# Shaping a nanobody interface with NAD(+) synthetase

The target is the NH(3)-dependent NAD(+) synthetase (nadE) of *Coprothermobacter proteolyticus*: MNTAMEETQRIEQFLRKALVSERKHGYLIGVSGGLDSAVVLKLLVQAVGKENVLGLILPDRDTEKKSTTLARSLLEQEKVPYKVISMTPLLRHLGVYKDMPLFLLPTRGLKESIVRRFYNDYTKKLNKPVFFAQWEEPPTQLPYFYEGIAYYRIKHRVRMATLYYYAEKNDYLLVGCTNLSERLIGFYVKYGDDVCDVAPIAHLYKTEVRQLSEYLSVPEDIRNRPPSPDLIPGITDEYSLGINYETLDQILAGLEEGKTAEDLKQLFPADIVELVINQVKFTQKLEGKPYMLKRA

The starting binder is a nanobody (VHH) of 124 residues: DVQLVESGGGLVQPGGSLRLSCAASGRTFYEYAVGWFRQAPGKEREFIGAISYSGDSTYYAVSEKGRFTISRDNSKNTLYLQMNSLRPEDTAVYYCAAEPGWYDLEDSSEYDYWGQGTLVTVSS

Folding the sequences together gives this model.
């Protein structure tokens, strides 16, 4: 990564050029109360002005209240217009909340405890963190495994649909907040949070996004939060991955620099290195388009 | 839930001033922007202005620029509409309303909670 100042200027030019190229009037952004969307929001305001940005806060039943509070406070501080639209009625109507019977648990704390117990049990039985196992058929029947996957993924897809509706209503481009770390290991939901018109931080590792957040004066209470999609009670990015971003990004950066698996195993646990390398290879084979026959 | 109660309406002479209050209650009051609307007899509801949840931003309808001022006192859970240089055309029922965001402020359908209104009569 360039210096924070140089990288900020480069991203701002990119954002301005995209508006001109697409003949759009501004950007629509989902603001989660997390680090990545806060960084992108700051970049948008500096690039195109607060009057040309519209924020959406899209909580559901399981969204931590602090996430919504932080998102709202940031948008107010930046003087960006915004809407708060609960996804709960749509998700309830689809039956999503019945797939995982968390509604039977009286408190968020109890929900978090039970969810973490299932994740720990899955990790033990699958012999790898749940994130890496989700694309494999489990060797034994696990309760709520596929329901949990569908539960998590549908929330991103409902968010994506809502974001595009408001982007199109305003003749705006949808900006995505996925970073390079997430892209390389597939830590996104296909046809969900990976869908956007412009992706201004997709070339930056998570740890580099953290460096930008300091330069851009993102509020400390956002910068210090554990990364989380905030979709399932008690589950953060690093809890799901079983790897912290500092370690993950060092492995990913080493691969970018041309280091071999053997080079990386001298610096990091061999099983972690193999998990990351295999996941990067798997992600490279993911396609964003349907299989199609060629015209005869 | 947010409950809103307007007060301070009444009869005033042309050229006079009046301050309306909107008392707000509910555990989520600090999470809402608040707007002021009015409705004259036989007319559509008209947006006057709004203040953001933090109080840092205000927005006024172009037609009301300069005569009306919106403020909020979060320590008292109260919003104010200061109206100066009143005219007979300002005769209406005045409403305060709350919305969770800061978007499309003139669209009354964006507001989730409404007060019952307070009547302002400006007569010569």
């Amino acid at each position: 990564m360039n210096t924070a100042m140089e990288e900020t200027q480069r991203i701002e030019q990119f954002l301005r050029k995209a508006l001109v190229s697409e003949r759009k009037h501004g950007y629509l952004i989902g603001v989660s109360g997390g680090l990545d969307s806060a960084v992108v929001l700051k970049l948008l305001v500096q690039a195109v002005g607060k009057e040309n940005v519209l924020g959406l806060i899209l909580p559901d039943r399981d969204t931590e209240k602090k996430s919504t509070t932080l998102a709202r406070s940031l948008l107010e501080q930046e003087k960006v217009p915004y809407k708060v639209i609960s996804m709960t009625p749509l998700l309830r109507h689809l039956g999503v909340y019945k797939d995982m019977p968390l509604f039977l648990l009286p408190t968020r704390g109890l929900k978090e405890s039970i969810v973490r117990r299932f994740y720990n049990d899955y990790t033990k039985k699958l012999n790898k963190p749940v994130f890496f196992a989700q694309w494999e058929e489990p060797p034994t029947q696990l309760p709520y495994f596929y329901e949990g996957i569908a539960y998590y993924r549908i929330k991103h897809r409902v968010r994506m649909a809502t974001l595009y509706y408001y982007a199109e209503k305003n003749d705006y481009l949808l900006v995505g907040c996925t970073n390079l770390s997430e892209r390389l290991i597939g830590f996104y939901v296909k046809y969900g949070d990976d869908v956007c018109d412009v992706a201004p931080i997709a070339h930056l590792y998570k740890t580099e996004v953290r460096q930008l957040s300091e330069y851009l004066s993102v509020p400390e209470d956002i910068r210090n939060r554990p990364p989380s999609p905030d979709l399932i009670p008690g589950i953060t990015d690093e809890y799901s991955l079983g790897i912290n971003y500092e370690t993950l990004d060092q492995i990913l950066a080493g691969l970018e620099e041309g280091k071999t698996a053997e080079d990386l195993k001298q610096l990091f646990p061999a099983d972690i290195v193999e998990l990351v390398i295999n996941q990067v290879k798997f992600t490279q084979k993911l396609e964003g388009k349907p299989y199609m026959l060629k015209r005869a | 839930d947010v409950q809103l109660v307007e007060s301070g309406g009444g009869l005033v002479q042309p050229g006079g001033s009046l301050r309306l209050s909107c008392a707000a209650s509910g555990r989520t009051f600090y999470e809402y922007a608040v707007g002021w609307f009015r409705q004259a007899p036989g007319k559509e509801r008209e947006f006057i202005g709004a203040i953001s949840y933090s109080g840092d931003s205000t927005y006024y309808a172009v037609s009301e620029k300069g005569r009306f001022t919106i403020s909020r006192d979060n320590s008292k859970n109260t919003l104010y509409l200061q109206m100066n240089s009143l005219r007979p055309e300002d005769t209406a029922v005045y409403y305060c309303a709350a919305e969770p965001g800061w978007y499309d402020l003139e669209d009354s359908s964006e507001y989730d909670y409404w007060g019952q209104g307070t009547l302002v009569t400006v007569s010569s």

The target surface of interest comprises helical residues R72, S73, E76 and N170, strand residues L54 and P81 to V84, and loop residue K79. Numbering is sequential along each chain, without an antibody scheme. All structures and binding outcomes described here are computed rather than measured.

Each candidate is made from, and compared with, the best design so far, called the incumbent. The first incumbent is the starting nanobody, which cannot be placed reliably on the target.

## Positions across the three CDR loops

Candidate 1 combines R27Y and Y30S in CDR1, where neither original residue has an assignable contact. Predicted binding is unchanged and remains poor. The nanobody still lacks a credible placement, so neither change is kept.

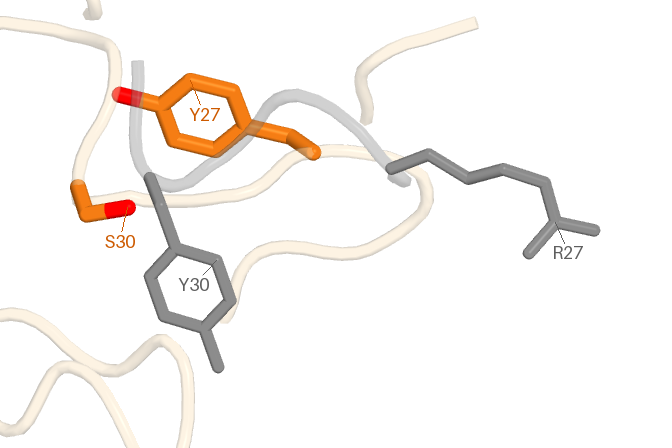
Y30S and R27Y, with the old binder superimposed on the new pose, old side chains in gray and new ones in orange; target residues, blue in the close-ups, are too distant to appear here. In every panel, a dashed line is a polar contact in that particular model; only those that persist from model to model count as bonds in the text.

Candidate 2 pairs Y30S with E106Y, exchanging a CDR3 acid with no known partner for an aromatic ring. The modelled interaction stays just as poor, and there are no dependable contacts to interpret.

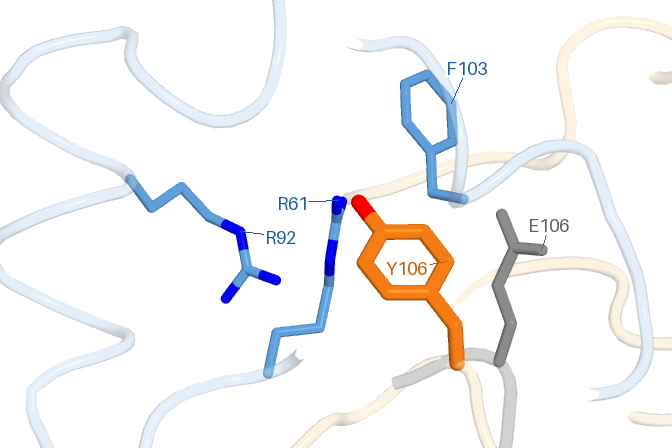
E106Y with target R61, R92 and F103, the old binder overlaid on the new pose.

Candidate 3 joins Y30S to S57R, putting a long cationic side chain in place of a CDR2 serine with no established contact. This makes no difference to predicted binding, and the placement remains uncertain.

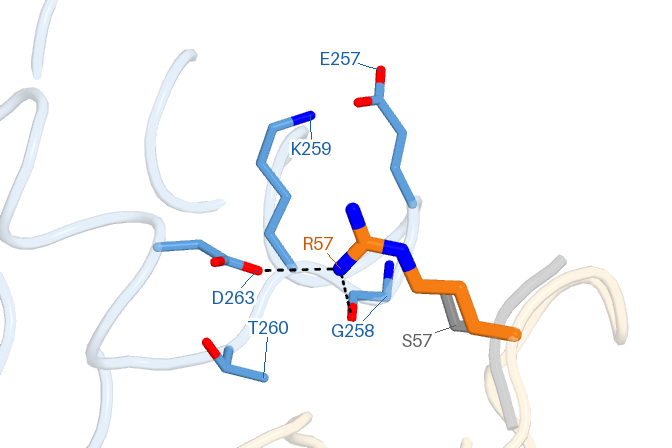
S57R with target E257, G258, K259, T260 and D263, the old binder overlaid on the new pose.

In candidate 4, Y30S accompanies Y59W, which enlarges a CDR2 aromatic residue that likewise has no defined partner. Predicted binding is again unchanged. No reliable complex emerges, and the starting design remains the incumbent.

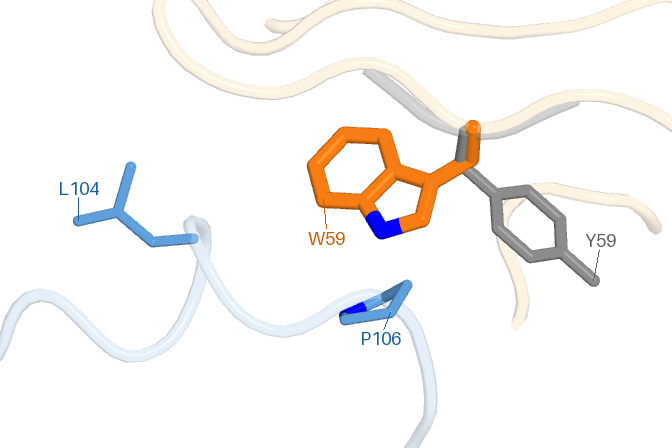
Y59W with target L104 and P106, the old binder overlaid on the new pose.

## CDR1 and the beginning of CDR3

Candidate 5 makes the changes Y30D, E99Q and P100E, all at positions without assignable contacts. The modelled interaction gets much stronger, and this candidate becomes the incumbent.

The binder's E100 now forms a salt bridge with target R72, rests against target V84 and shares a main-chain hydrogen bond with that valine. Proline has neither a charge nor a backbone NH, so replacing it plausibly helps the loop pair with the target strand while reaching the arginine. Binder D30 and Q99 make no persistent contact, but because the changes arrive together, the gain cannot be assigned to one of them.

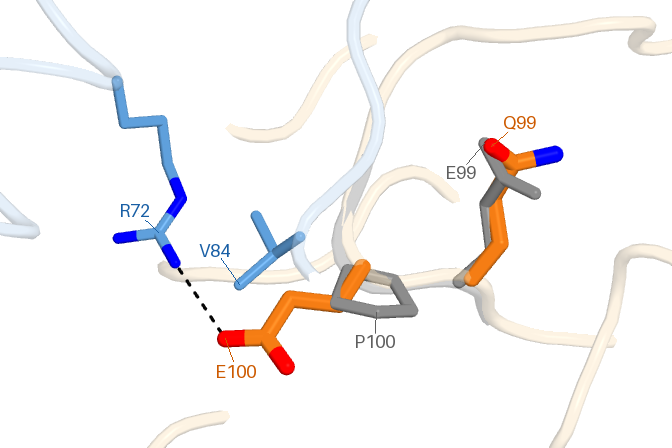
P100E and E99Q with target R72 and V84.

Candidate 6 alters those two noncontacting residues through D30S and Q99E. Predicted binding is greatly reduced, and the incumbent stands. The defined placement disappears although binder E100 is still present, so that glutamate is not sufficient by itself. Binder D30, Q99 or both may support the loop conformation or local charge balance, but direct contacts do not explain the loss.

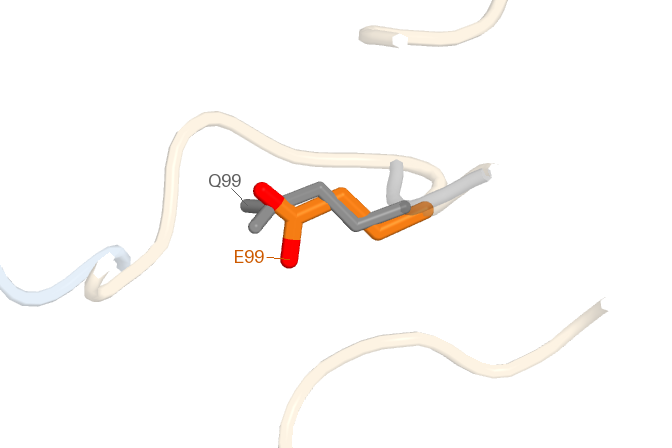
Q99E, the old binder overlaid on the new pose, with no target residue near enough to show.

## Residues facing the target helix and strand

Candidate 7 carries E31Y, S54H and W102Y. In the incumbent, binder E31 forms a salt bridge with target K65 and lies against R72, while binder S54 hydrogen-bonds to target E76. Binder W102 packs against target Y82, and their backbones are hydrogen-bonded. The modelled interaction becomes far weaker, and the changes are discarded. No trustworthy placement remains; since every change disturbs a contacting residue, any of them could be responsible.

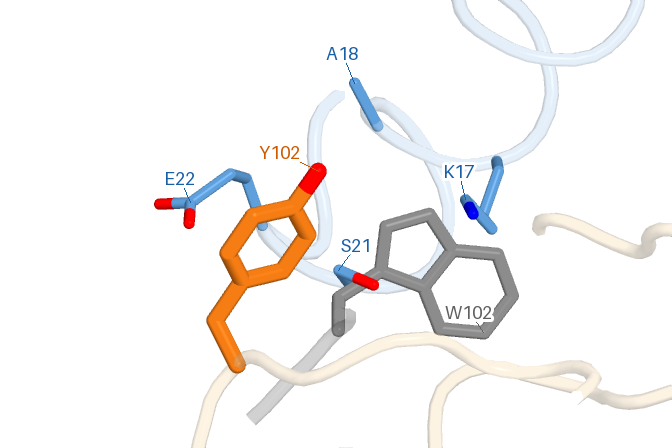
W102Y with target K17, A18, S21 and E22, the old binder overlaid on the new pose.

Candidate 8 makes only W102H, replacing the tryptophan that lies on target Y82. Predicted binding falls sharply, and the tryptophan stays. The histidine variant cannot be positioned reliably. Histidine could in principle make the same backbone hydrogen bond, which suggests that the broad indole surface is needed to hold this part of CDR3 against the strand.

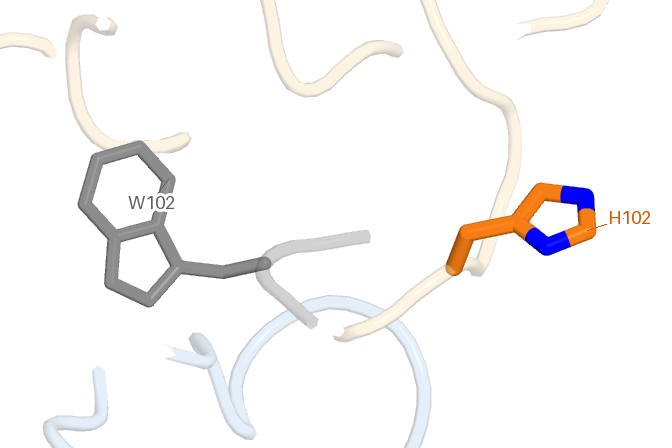
W102H, the old binder overlaid on the new pose, with no target residue within drawing range.

## CDR3 and the interface periphery

Candidate 9 introduces R27F, Y111W and D112R at positions with no lasting target contact. Predicted binding is improved, and all three changes pass into the incumbent. The new residues make no lasting contact either, leaving the gain unexplained at the interface. An indirect effect on loop shape or overall charge is possible.

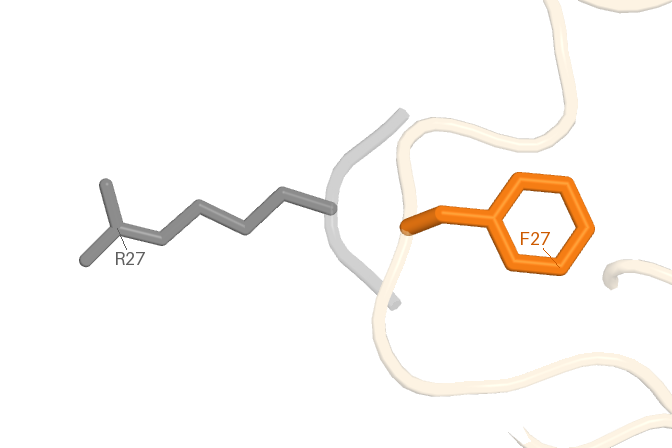
R27F, the old binder overlaid on the new pose, with no target residue close enough to draw.

Candidate 10 makes the single change Y103D. The original tyrosine packs against target L54 and K83 and hydrogen-bonds to N170. The modelled interaction gets weaker, so the tyrosine is retained.

The aspartate contacts target L54, P81 and K83, and both it and binder D104 form salt bridges with that lysine. Elsewhere, however, binder E100 loses its salt bridge to target R72 and its backbone bond to V84, while binder E31 no longer rests on R72. The acids may draw CDR3 toward the lysine at the expense of its fit nearby. A new salt bridge therefore has to be weighed against the contacts it displaces.

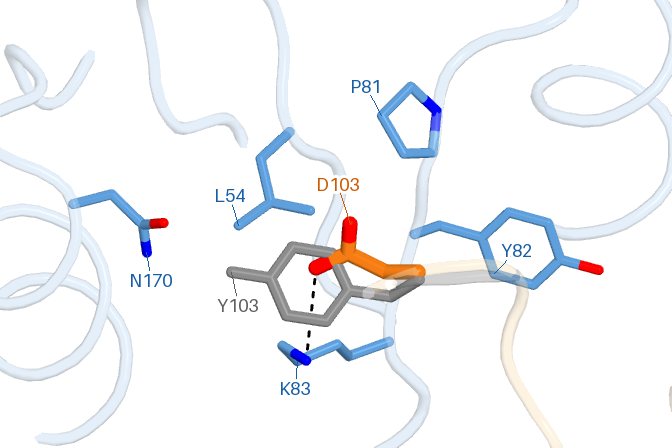
Y103D with target L54, P81, Y82, K83 and N170.

Candidate 11 applies W111F and R112K to residues that do not steadily engage the target. Predicted binding is essentially unchanged, and the incumbent is kept. Neither replacement gains a stable contact, and preserving an aromatic residue beside a basic one may be why the exchange is tolerated.

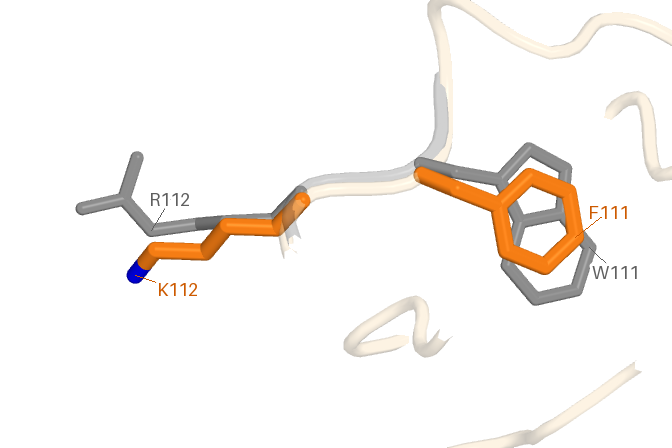
W111F and R112K, with no target residue near enough to show.

## CDR2 and the surface around target E76

Candidate 12 combines T28N, D56G and W111F. Binder T28 and W111 have no persistent partners, while binder D56 sits close to the like-charged target E76. The modelled interaction gets slightly stronger, making this the new incumbent.

Binder G56 only grazes target E76, and binder N28 and F111 make no steady contact. Relief of repulsion between the carboxylates is a reasonable explanation for the small gain, although D56G is not tested alone.

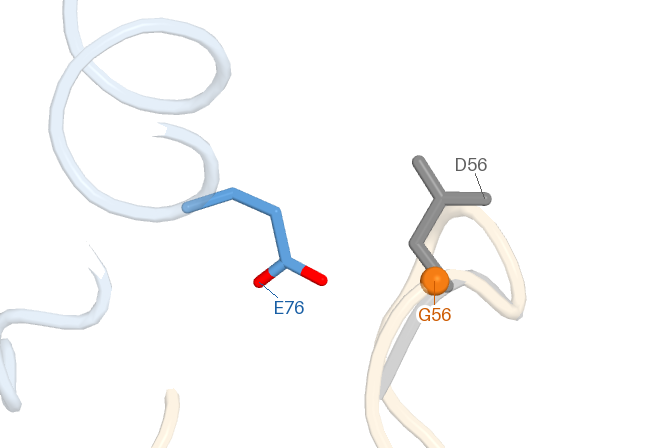
D56G with target E76.

Candidate 13 introduces E31Y, Y53D and G101D. In this incumbent, binder E31 lies against target R72 and makes a backbone hydrogen bond with it. Binder Y53 packs against target R72 and E76 and hydrogen-bonds to the backbone of S73, while binder G101 lightly brushes target Y82, K83 and V84. Predicted binding is greatly reduced, and none of the changes is kept.

The complex no longer has a dependable geometry. Y53D removes aromatic packing and would bring an acid near target E76, and G101D may crowd the strand pairing. E31Y also appears in candidate 7, but the separate effects of these changes remain unresolved.

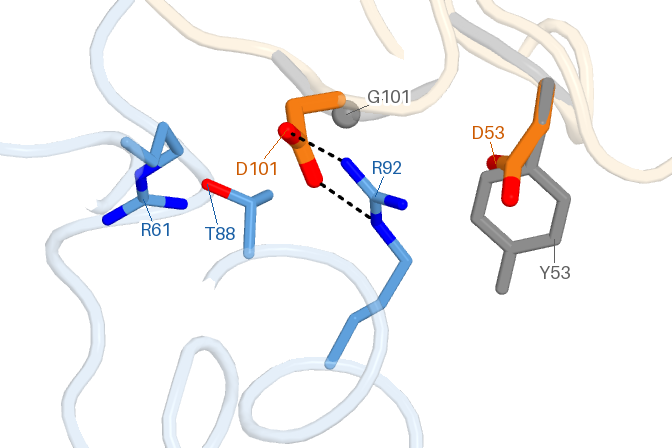
G101D and Y53D with target R61, T88 and R92, the old binder overlaid on the new pose.

Candidate 14 makes S54H alone, replacing the serine that hydrogen-bonds to target E76. The modelled interaction gets much weaker, and the incumbent stands. The histidine lies against the glutamate without that hydrogen bond, and neighbouring binder Y53 loses its bond to the target S73 backbone. The ring probably takes too much room where a small hydroxyl fits. This change may also have contributed to the loss in candidate 7.

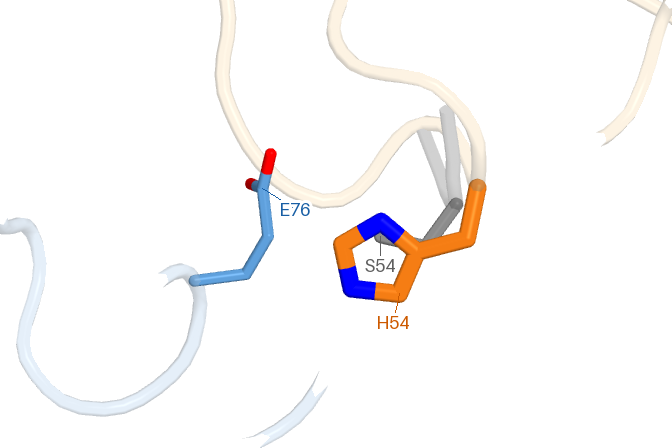
S54H with target E76.

## The interface as a whole

The best design overall is candidate 12: DVQLVESGGGLVQPGGSLRLSCAASGFNFDEYAVGWFRQAPGKEREFIGAISYSGGSTYYAVSEKGRFTISRDNSKNTLYLQMNSLRPEDTAVYYCAAQEGWYDLEDSSEFRYWGQGTLVTVSS

It differs from the start by R27F, T28N, Y30D, D56G, E99Q, P100E, Y111F and D112R. Its predicted binding is greatly improved, although confidence in the modelled interface is only moderate.

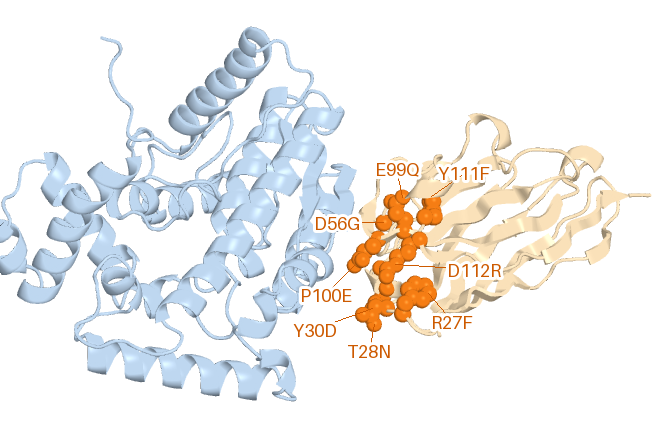
The final complex, with the target in pale blue, the binder in pale orange and side chains that differ from the start as orange spheres.

The predictions favor a CDR3 that pairs its backbone with target Y82 and V84. On the binder, this calls for an acid at 100 to meet target R72, tryptophan at 102 against target Y82, and tyrosine at 103 against target L54 and K83. Binder E110 adds a salt bridge to the same lysine.

Along the target helix, the favored arrangement has binder E31 against target R72, an aromatic Y53 across target R72 and E76, and small hydroxyl side chains at binder 52 and 54 hydrogen-bonding to target E76. An uncharged residue at binder 56 may help slightly. Binder D30 and Q99 are best kept together despite their lack of steady contacts, as are aromatic residues at 27 and 111 with a basic one at 112.

The predictions argue against histidine at binder 54 or 102 and against aspartate at 103, even though it gains a salt bridge. More tentatively, since the evidence comes from combined changes, they disfavor tyrosine at binder 31, aspartate in place of binder G101, and acids close to target E76.